User: The target is the integrase catalytic domain-containing protein from Microgenomates group, and the binder is a nanobody. Each chain is numbered sequentially as shown.
Target: MHVKNTHTVGYLQMDVKYLTPELTGLPWTCFEYAVIDIYSRYKEVVILNHLDEDGAIASLLEIIPKLPFKSLFLQTDNGLEFQTRFRTFVKGLGMEYHYIHKRTPNENAVIERSFRTDQDEFLYRLEMPPQNYDELRIWFANWIREYNYERPHLGINLQTPYEVVANVMSD
Starting nanobody: EVQLVESGGGLVQAGGSLRLFCAASGFTVSSYLVAWLRQAPGKRREWVALINVDGNTLYADSVKDRFTISRDNAKNTVSLQMNSLKPEDTAIYFCARLSVNEGPLWGQGTQVTVSS

Predicted starting complex, target first:
Amino acid sequence: MHVKNTHTVGYLQMDVKYLTPELTGLPWTCFEYAVIDIYSRYKEVVILNHLDEDGAIASLLEIIPKLPFKSLFLQTDNGLEFQTRFRTFVKGLGMEYHYIHKRTPNENAVIERSFRTDQDEFLYRLEMPPQNYDELRIWFANWIREYNYERPHLGINLQTPYEVVANVMSD
Amino acid sequence: EVQLVESGGGLVQAGGSLRLFCAASGFTVSSYLVAWLRQAPGKRREWVALINVDGNTLYADSVKDRFTISRDNAKNTVSLQMNSLKPEDTAIYFCARLSVNEGPLWGQGTQVTVSS
């Protein structure tokens, strides 16, 4: 059984989306550090103003407690933010780690689709730019709540991510 | 009854040293990843150093080679030795117990102030 072909929660992908001024209306690029569960599509994000291993570690520290299930495996690409220091941290949390080759995009298709959804359904539909970084973070948190609790997803038979999580947790 | 208590903070001149202690009660410190984080006024809390269950340590780039995290299993404590302190190190320092199965447990924090 390949790790990415799970039938339960706890198998995570992590990646970073560039939030450019064109997308947000802020005068500098921010970074969406995102973690998504492959099975349920349950997603959490942290928005930072820098892209490095310290940011990846900080983001995962913030995200893991927000997930409503035990985290078992983490997959990333081989980006500079996901190297030795980050991988040591992940294993120290008690997770298994697996990297995904960049030239096999189907292996991270879940997180890539989630970034497209963020862009097309949230970022491009902002009526006004956020006033600052803190406001963007608040608006993003509200969007992620909608993503998880209200939005039906084709890849999980038009359920919301939370519905899938709730079914697994109730047995 | 499960708690973390930080101590050892204070006022120190730039270039000086301090040692912080994190005392755990109600659980065994060596069974968890334990981290030191800090929060300067007007800034987000940032991680500083951490020690894994197996004893491996990691440091944020801003403190590497100046700070040392260590664990004393007999005393059930984690400590942070801070050398070559800079005014930028001024912050409230927190220790935290972390795991994938439980929410983080935080201490109350200890103030470190580095004067120029």
Everything discussed here, structures and outcomes alike, is computed; nothing has been measured in an assay. Round 1 makes one mutation in CDR2, Asn52 to Arg. How does it fare?

Advisor: It is a poorer predicted binder than the starting design, which stays the baseline. Asn52 makes only slight contact with the target's Thr88 and Gly92. With Arg there, the model settles on no reliable placement, so no new contacts can be read. One inference is that a long, charged side chain suits this spot poorly.

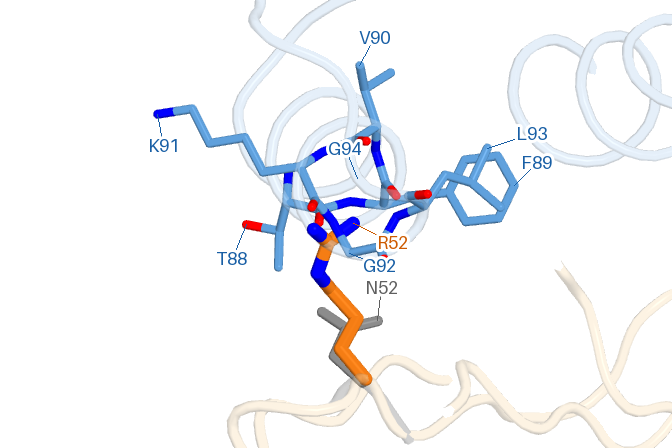
Asn52 to Arg, with the old side chain in gray, the new one in orange and target residues including Thr88, Phe89, Gly92 and Leu93 in blue. These views use one predicted model apiece and draw its polar contacts as dashes; a bond that most other predictions lack is treated as absent in the text.

User: Round 2 returns to the baseline and changes another CDR2 residue, Leu58 to Ala. What happens?

Advisor: Predicted affinity falls, and Leu58 stays. In the baseline it lies against the target's Arg85, Thr88 and Phe89. The Ala variant gets no trustworthy pose, so its own contacts are unknown. Ala is much smaller than Leu, and the lost hydrophobic surface is a plausible cost.

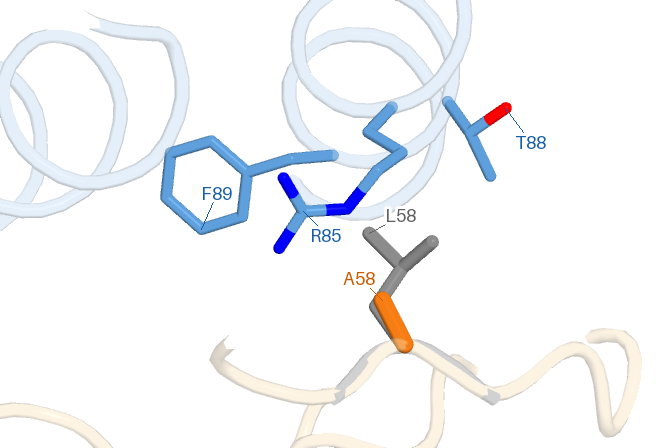
Leu58 to Ala, shown with target residues Arg85, Thr88 and Phe89.

User: Round 3 changes two neighbours in CDR2 together: Thr57 to Ile and Leu58 to Thr. What does the model say?

Advisor: Predicted affinity rises sharply, and both mutations carry forward into a new baseline. Thr58 keeps contact with the target's Arg85 but gives up Thr88 and Phe89, while residue 57 has no steady target contact before or after. Elsewhere, the binder's Asp61 now also rests against the target's Asp54. These contacts don't explain so large a gain, and the pair can't be split into separate credits.

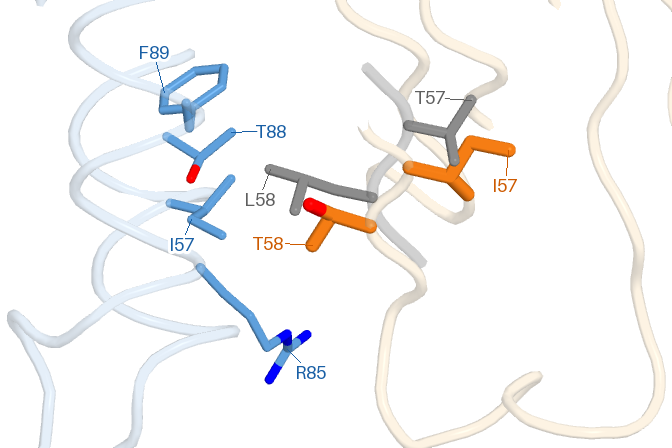
Thr57 to Ile and Leu58 to Thr, shown with target residues Ile57, Arg85, Thr88 and Phe89.

User: Round 4 goes back to position 52, this time Asn52 to Thr. Does it bind better or worse?

Advisor: Much worse, by the model, so Asn52 remains. In this baseline, the Asn52 side chain hydrogen-bonds to the backbone of the target's Thr88. The Thr variant has no dependable pose to compare. Thr is shorter, and losing that bond may be part of the penalty.

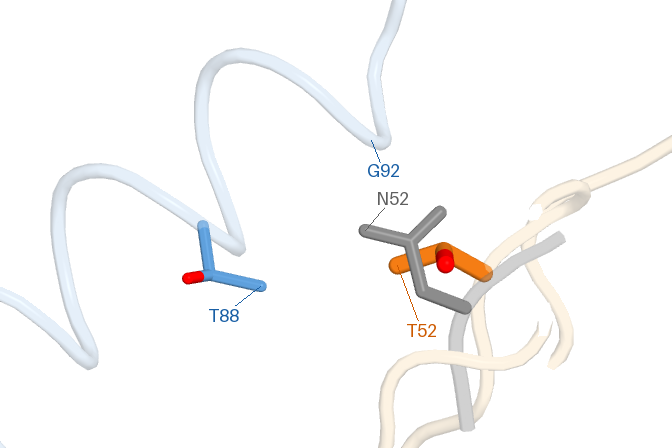
Asn52 to Thr, shown with target residues Thr88 and Gly92.

User: Round 5 has two CDR2 mutations, Asn52 to Phe and Asn56 to Thr. What is the result?

Advisor: The double mutant is far less likely to bind, by the model, and neither change is kept. Asn52 offers its hydrogen bond to the Thr88 backbone, and Asn56 lies against the same target residue. Neither replacement can be placed with confidence. Phe can't make a side-chain hydrogen bond like Asn's, which may hurt, but the two effects can't be separated.

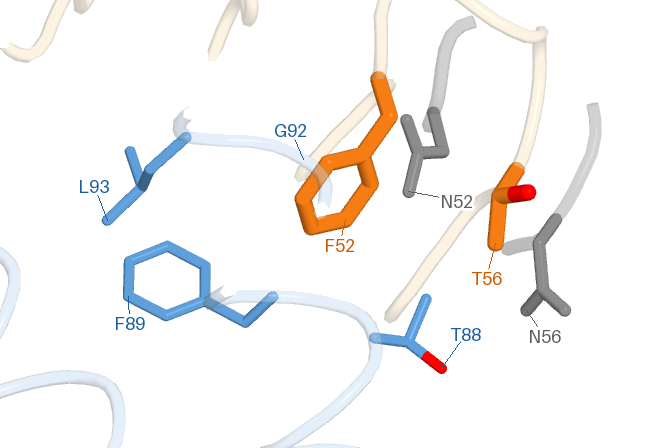
Asn52 to Phe and Asn56 to Thr, shown with target residues Thr88, Phe89, Gly92 and Leu93.

User: Round 6 swaps one CDR2 hydrophobic residue for another, Leu50 to Phe. How does that compare?

Advisor: Predicted binding is improved, and Phe50 joins the baseline. Leu50 touches the target's Phe89; Phe50 holds that contact and adds Ile57. The larger aromatic side chain probably covers more of this greasy patch. There is a trade-off, since the binder's Leu33 loses its contact with the target's Leu93.

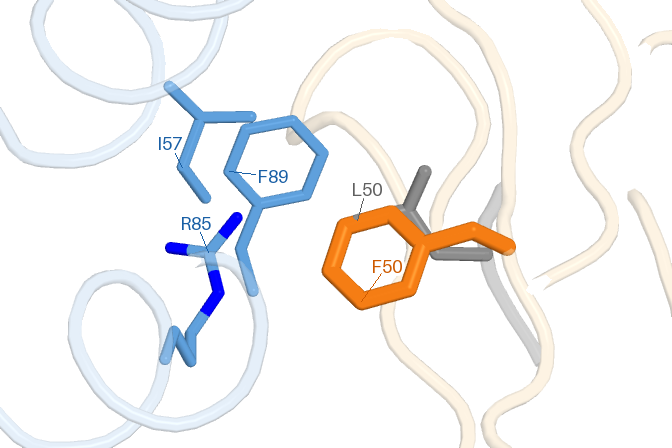
Leu50 to Phe, shown with target residues Ile57, Arg85 and Phe89.

User: Round 7 pairs Asn52 to Thr with Tyr59 to Leu, both in CDR2. What does the prediction show?

Advisor: The pair is a better predicted binder, so Thr52 and Leu59 both enter the baseline. Thr52 gives up the hydrogen bond to the Thr88 backbone and makes only light contact with Thr88 and Gly92. Residue 59 bonds to the target's Arg85 through its own backbone, and that survives the change of side chain. The binder's Pro104 also gains contact with Pro65. Asn52 to Thr failed alone in round 4, but that was before Phe50 arrived, so Leu59 can't be given sole credit. The bond from Asn52 is evidently not indispensable.

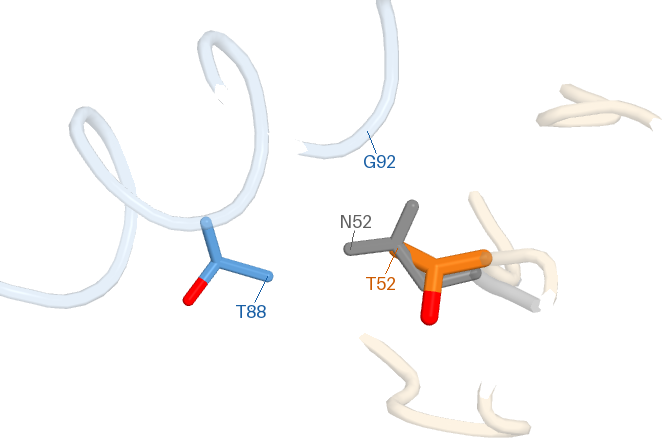
Asn52 to Thr, shown with target residues Thr88 and Gly92.

User: Round 8 combines three mutations: Thr58 to Leu and Leu59 to Tyr in CDR2, and Leu98 to Phe in CDR3. What is the outcome?

Advisor: Predicted affinity decreases, and the baseline is unchanged. Leu58 touches Thr88 as well as Arg85, Tyr59 keeps the backbone bond to Arg85, and Phe98 presses on Leu61, which Leu98 meets only lightly. Small contacts also appear from Thr52, Asn56 and Val100. On contacts alone this looks richer, so they don't explain the drop.

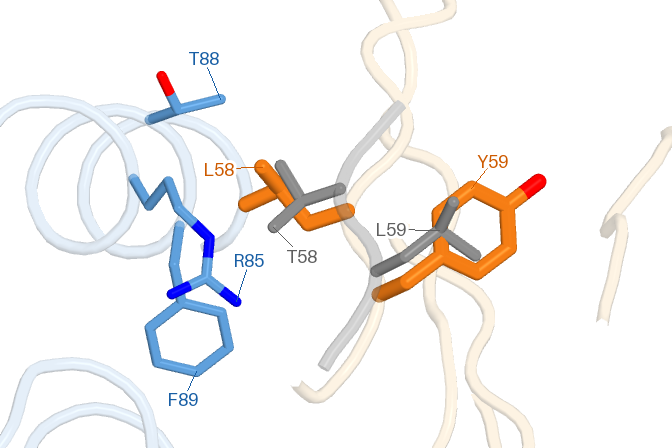
Thr58 to Leu and Leu59 to Tyr, shown with target residues Arg85, Thr88 and Phe89.

User: Round 9 tries Phe50 to Leu together with Leu98 to Phe. Where does that land?

Advisor: Far below the baseline in predicted affinity, so Phe50 and Leu98 stay. Leu50 keeps Phe89 but loses Ile57, while Phe98 gains firmer contact with Leu61. Leu33, Trp47 and Thr52 pick up contacts with Leu93, Leu61 and Gly92 of the target. The lost Ile57 contact is a small change beside so large a fall, and the reason stays open.

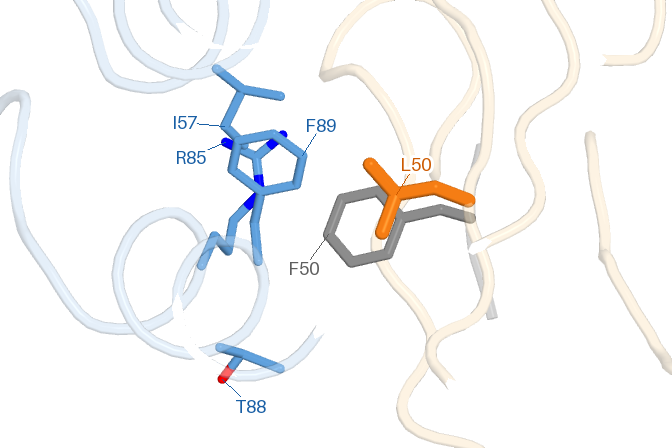
Phe50 to Leu, shown with target residues Ile57, Arg85, Thr88 and Phe89.

User: Round 10 mutates Asn56 to Ile in CDR2 and Val100 to Leu in CDR3. What does the model make of them?

Advisor: It predicts much weaker binding, and neither is adopted. Ile56 actually sits more firmly on Thr88 than Asn56 does. Leu100 still touches Leu93, Gly94 and Met95 and adds Ser71, but the backbone-to-backbone hydrogen bond between residue 100 and Leu93 disappears. The bulkier Leu may disturb that arrangement, though the blame can't be divided between the two mutations.

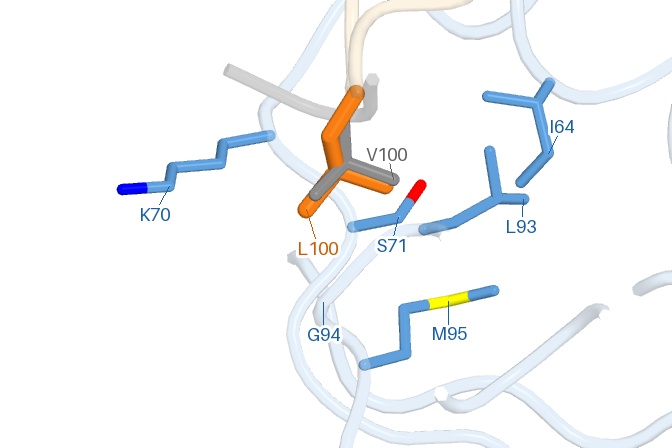
Val100 to Leu, shown with target residues Ile64, Lys70, Ser71, Leu93, Gly94 and Met95.

User: Round 11 applies Phe50 to Leu, Leu59 to Tyr and Leu98 to Phe together. Is the triple mutant better or worse?

Advisor: Predicted binding is greatly reduced, and the baseline holds. As in round 9, Leu50 drops Ile57 and Phe98 reaches Leu61. Tyr59 retains the backbone bond to Arg85, so the visible contacts are nearly those of round 9, and restoring Tyr59 brings no rescue. They don't reveal the cause.

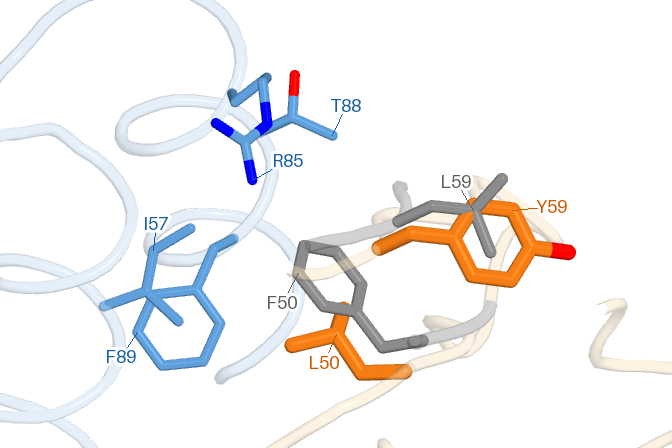
Phe50 to Leu and Leu59 to Tyr, shown with target residues Ile57, Arg85, Thr88 and Phe89.

User: Round 12 isolates the CDR3 mutation, Leu98 to Phe. What does it do alone?

Advisor: Alone, it is a much poorer predicted binder, and Leu98 remains. Leu98 only grazes Leu61, Phe89 and Leu93, whereas Phe98 settles on Leu61, and Thr52 gains contact with Gly92. A better local contact therefore comes with a worse prediction, which the contacts leave unexplained.

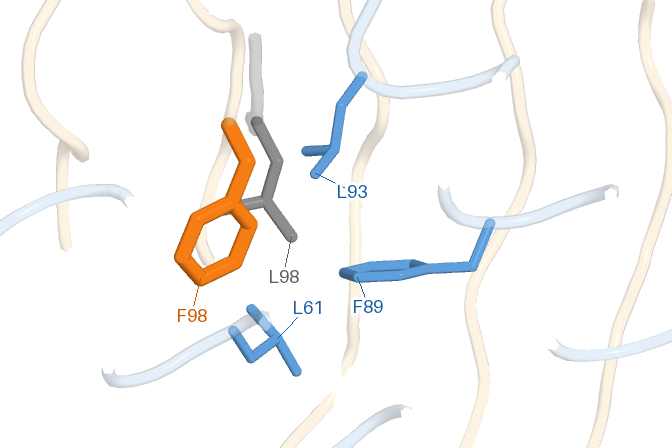
Leu98 to Phe, shown with target residues Leu61, Phe89 and Leu93.

User: Round 13 puts Phe50 to Leu, Thr58 to Leu and Leu98 to Phe into the same baseline. How does this trio do?

Advisor: Predicted affinity increases, and all three are carried forward. Leu58 covers Phe89 as well as Arg85, and Phe98 rests on both Leu61 and Pro65. Leu50 keeps Phe89 without Ile57. Round 9 had the other two mutations without Leu58 and did far worse, so Leu58 makes the difference in that company, perhaps through its added hydrophobic contact. Val100 loses its backbone bond to Leu93 here, so that bond is not essential.

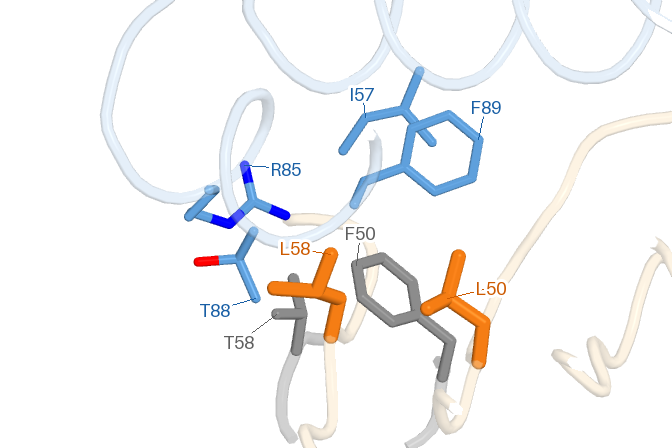
Phe50 to Leu and Thr58 to Leu, shown with target residues Ile57, Arg85, Thr88 and Phe89.

User: Round 14 changes a polar CDR3 residue, Asn101 to Val. Does that matter?

Advisor: Hardly: predicted binding is essentially unchanged, and the baseline keeps Asn101. Asn101 hydrogen-bonds to the target's Lys70, while Val101 makes only faint contact with it. Val100 gains Ser71, which may offset the loss.

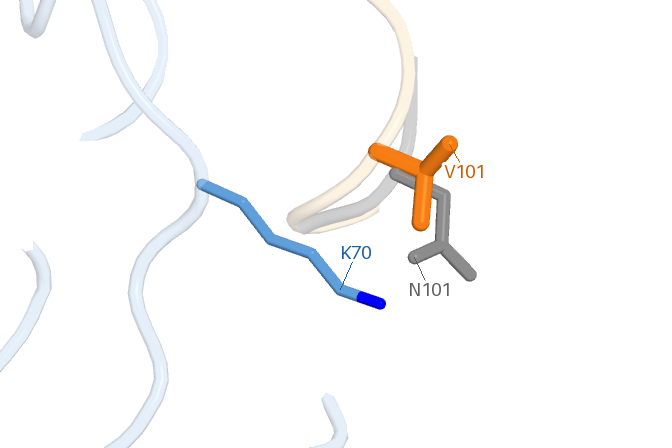
Asn101 to Val, shown with target residue Lys70.

User: Round 15 tests Asn56 to Glu with Leu58 to Ala. What follows?

Advisor: A steep drop in predicted affinity, with both mutations left out. Glu56 still touches Thr88, but Ala58 keeps only Arg85 and loses Phe89. Leu33 gains Gly92. The smaller Ala probably gives up useful hydrophobic cover, as in round 2, though Glu56 may contribute too.

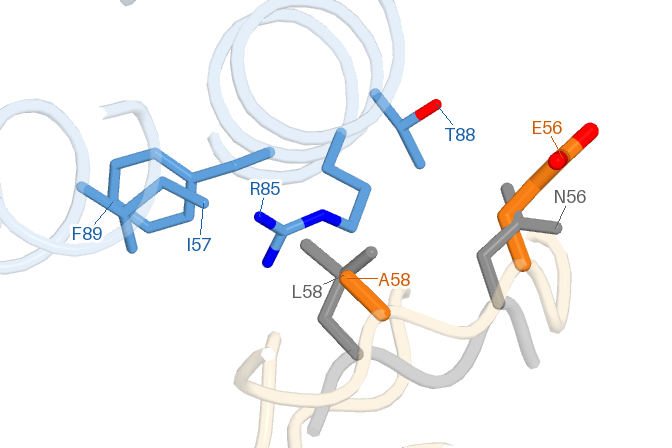
Asn56 to Glu and Leu58 to Ala, shown with target residues Ile57, Arg85, Thr88 and Phe89.

User: Round 16 mutates Leu33 to Tyr in CDR1 and Asn56 to Arg in CDR2. What is the verdict?

Advisor: The model rates this pair far less likely to bind, so the baseline stands. Leu33 lies against Phe89 and Leu93, and Asn56 against Thr88. The variant has no reliable pose, so neither new side chain can be assessed. Tyr is bulkier and more polar than Leu, which may suit this hydrophobic spot less well, but Arg56 could equally be at fault.

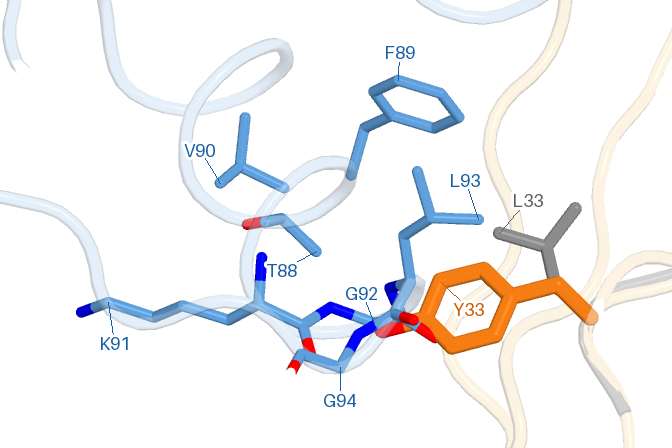
Leu33 to Tyr, shown with target residues including Thr88, Phe89, Gly92 and Leu93.

User: Which design is best overall, and how does it differ from the start?

Advisor: The round 13 design is best, and its predicted affinity is far above the start's. Four differences remain: Thr52, Ile57, Leu59 and Phe98. Positions 50 and 58 each changed and then returned to Leu.
Final nanobody: EVQLVESGGGLVQAGGSLRLFCAASGFTVSSYLVAWLRQAPGKRREWVALITVDGNILLADSVKDRFTISRDNAKNTVSLQMNSLKPEDTAIYFCARFSVNEGPLWGQGTQVTVSS

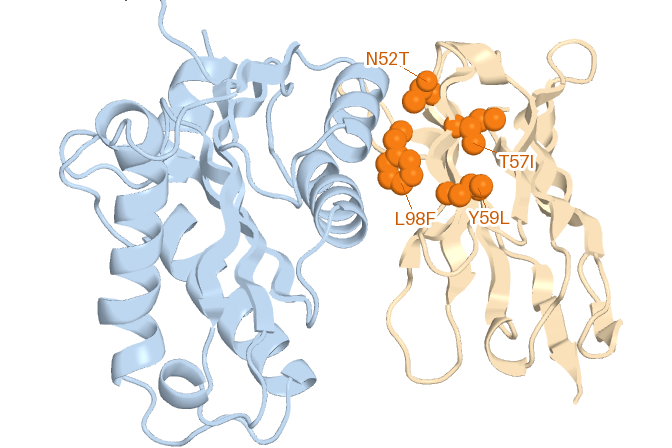
The whole final complex, with the target in pale blue, the nanobody in pale orange and the side chains that differ from the start as orange spheres.

User: So what does this target want from a binder?

Advisor: The predictions favor hydrophobic side chains over the patch around the target's Phe89, Leu93 and Leu61. Leu33, Leu50, Leu58 and Phe98 fill that role in the final design. They should be chosen as a set: Phe98 fails alone, and works with Leu50 only once Leu58 is present. Phe50 helped in an earlier baseline, and Thr58 arrived in a winning pair, so neither position has one fixed answer. Ala58 lost both times, once alone.

At position 52, the small polar Thr works in the final setting, while Arg and the Phe-containing pair lost. Asn56 is best left alone for now, since every combination replacing it lost, though none tested it singly. Val100 has only one, equally confounded, challenge. Residue 59 holds Arg85 through its backbone, so its side chain is freer to vary, and Asn101 tolerates Val.

The framework contributes too, though no mutation tested it. Trp47 packs on Asp54, Ile57, Ala58 and Leu61 and hydrogen-bonds to the Asp54 backbone. Arg44 pairs with Glu62 despite nearby Arg137, and Asp61 bonds to Asp54 through its backbone.

What to avoid is shrinking Leu58 to Ala, putting a long charged side chain at 52, or judging a mutation by its own new contacts alone. Several variants gained contacts and were still predicted to bind worse.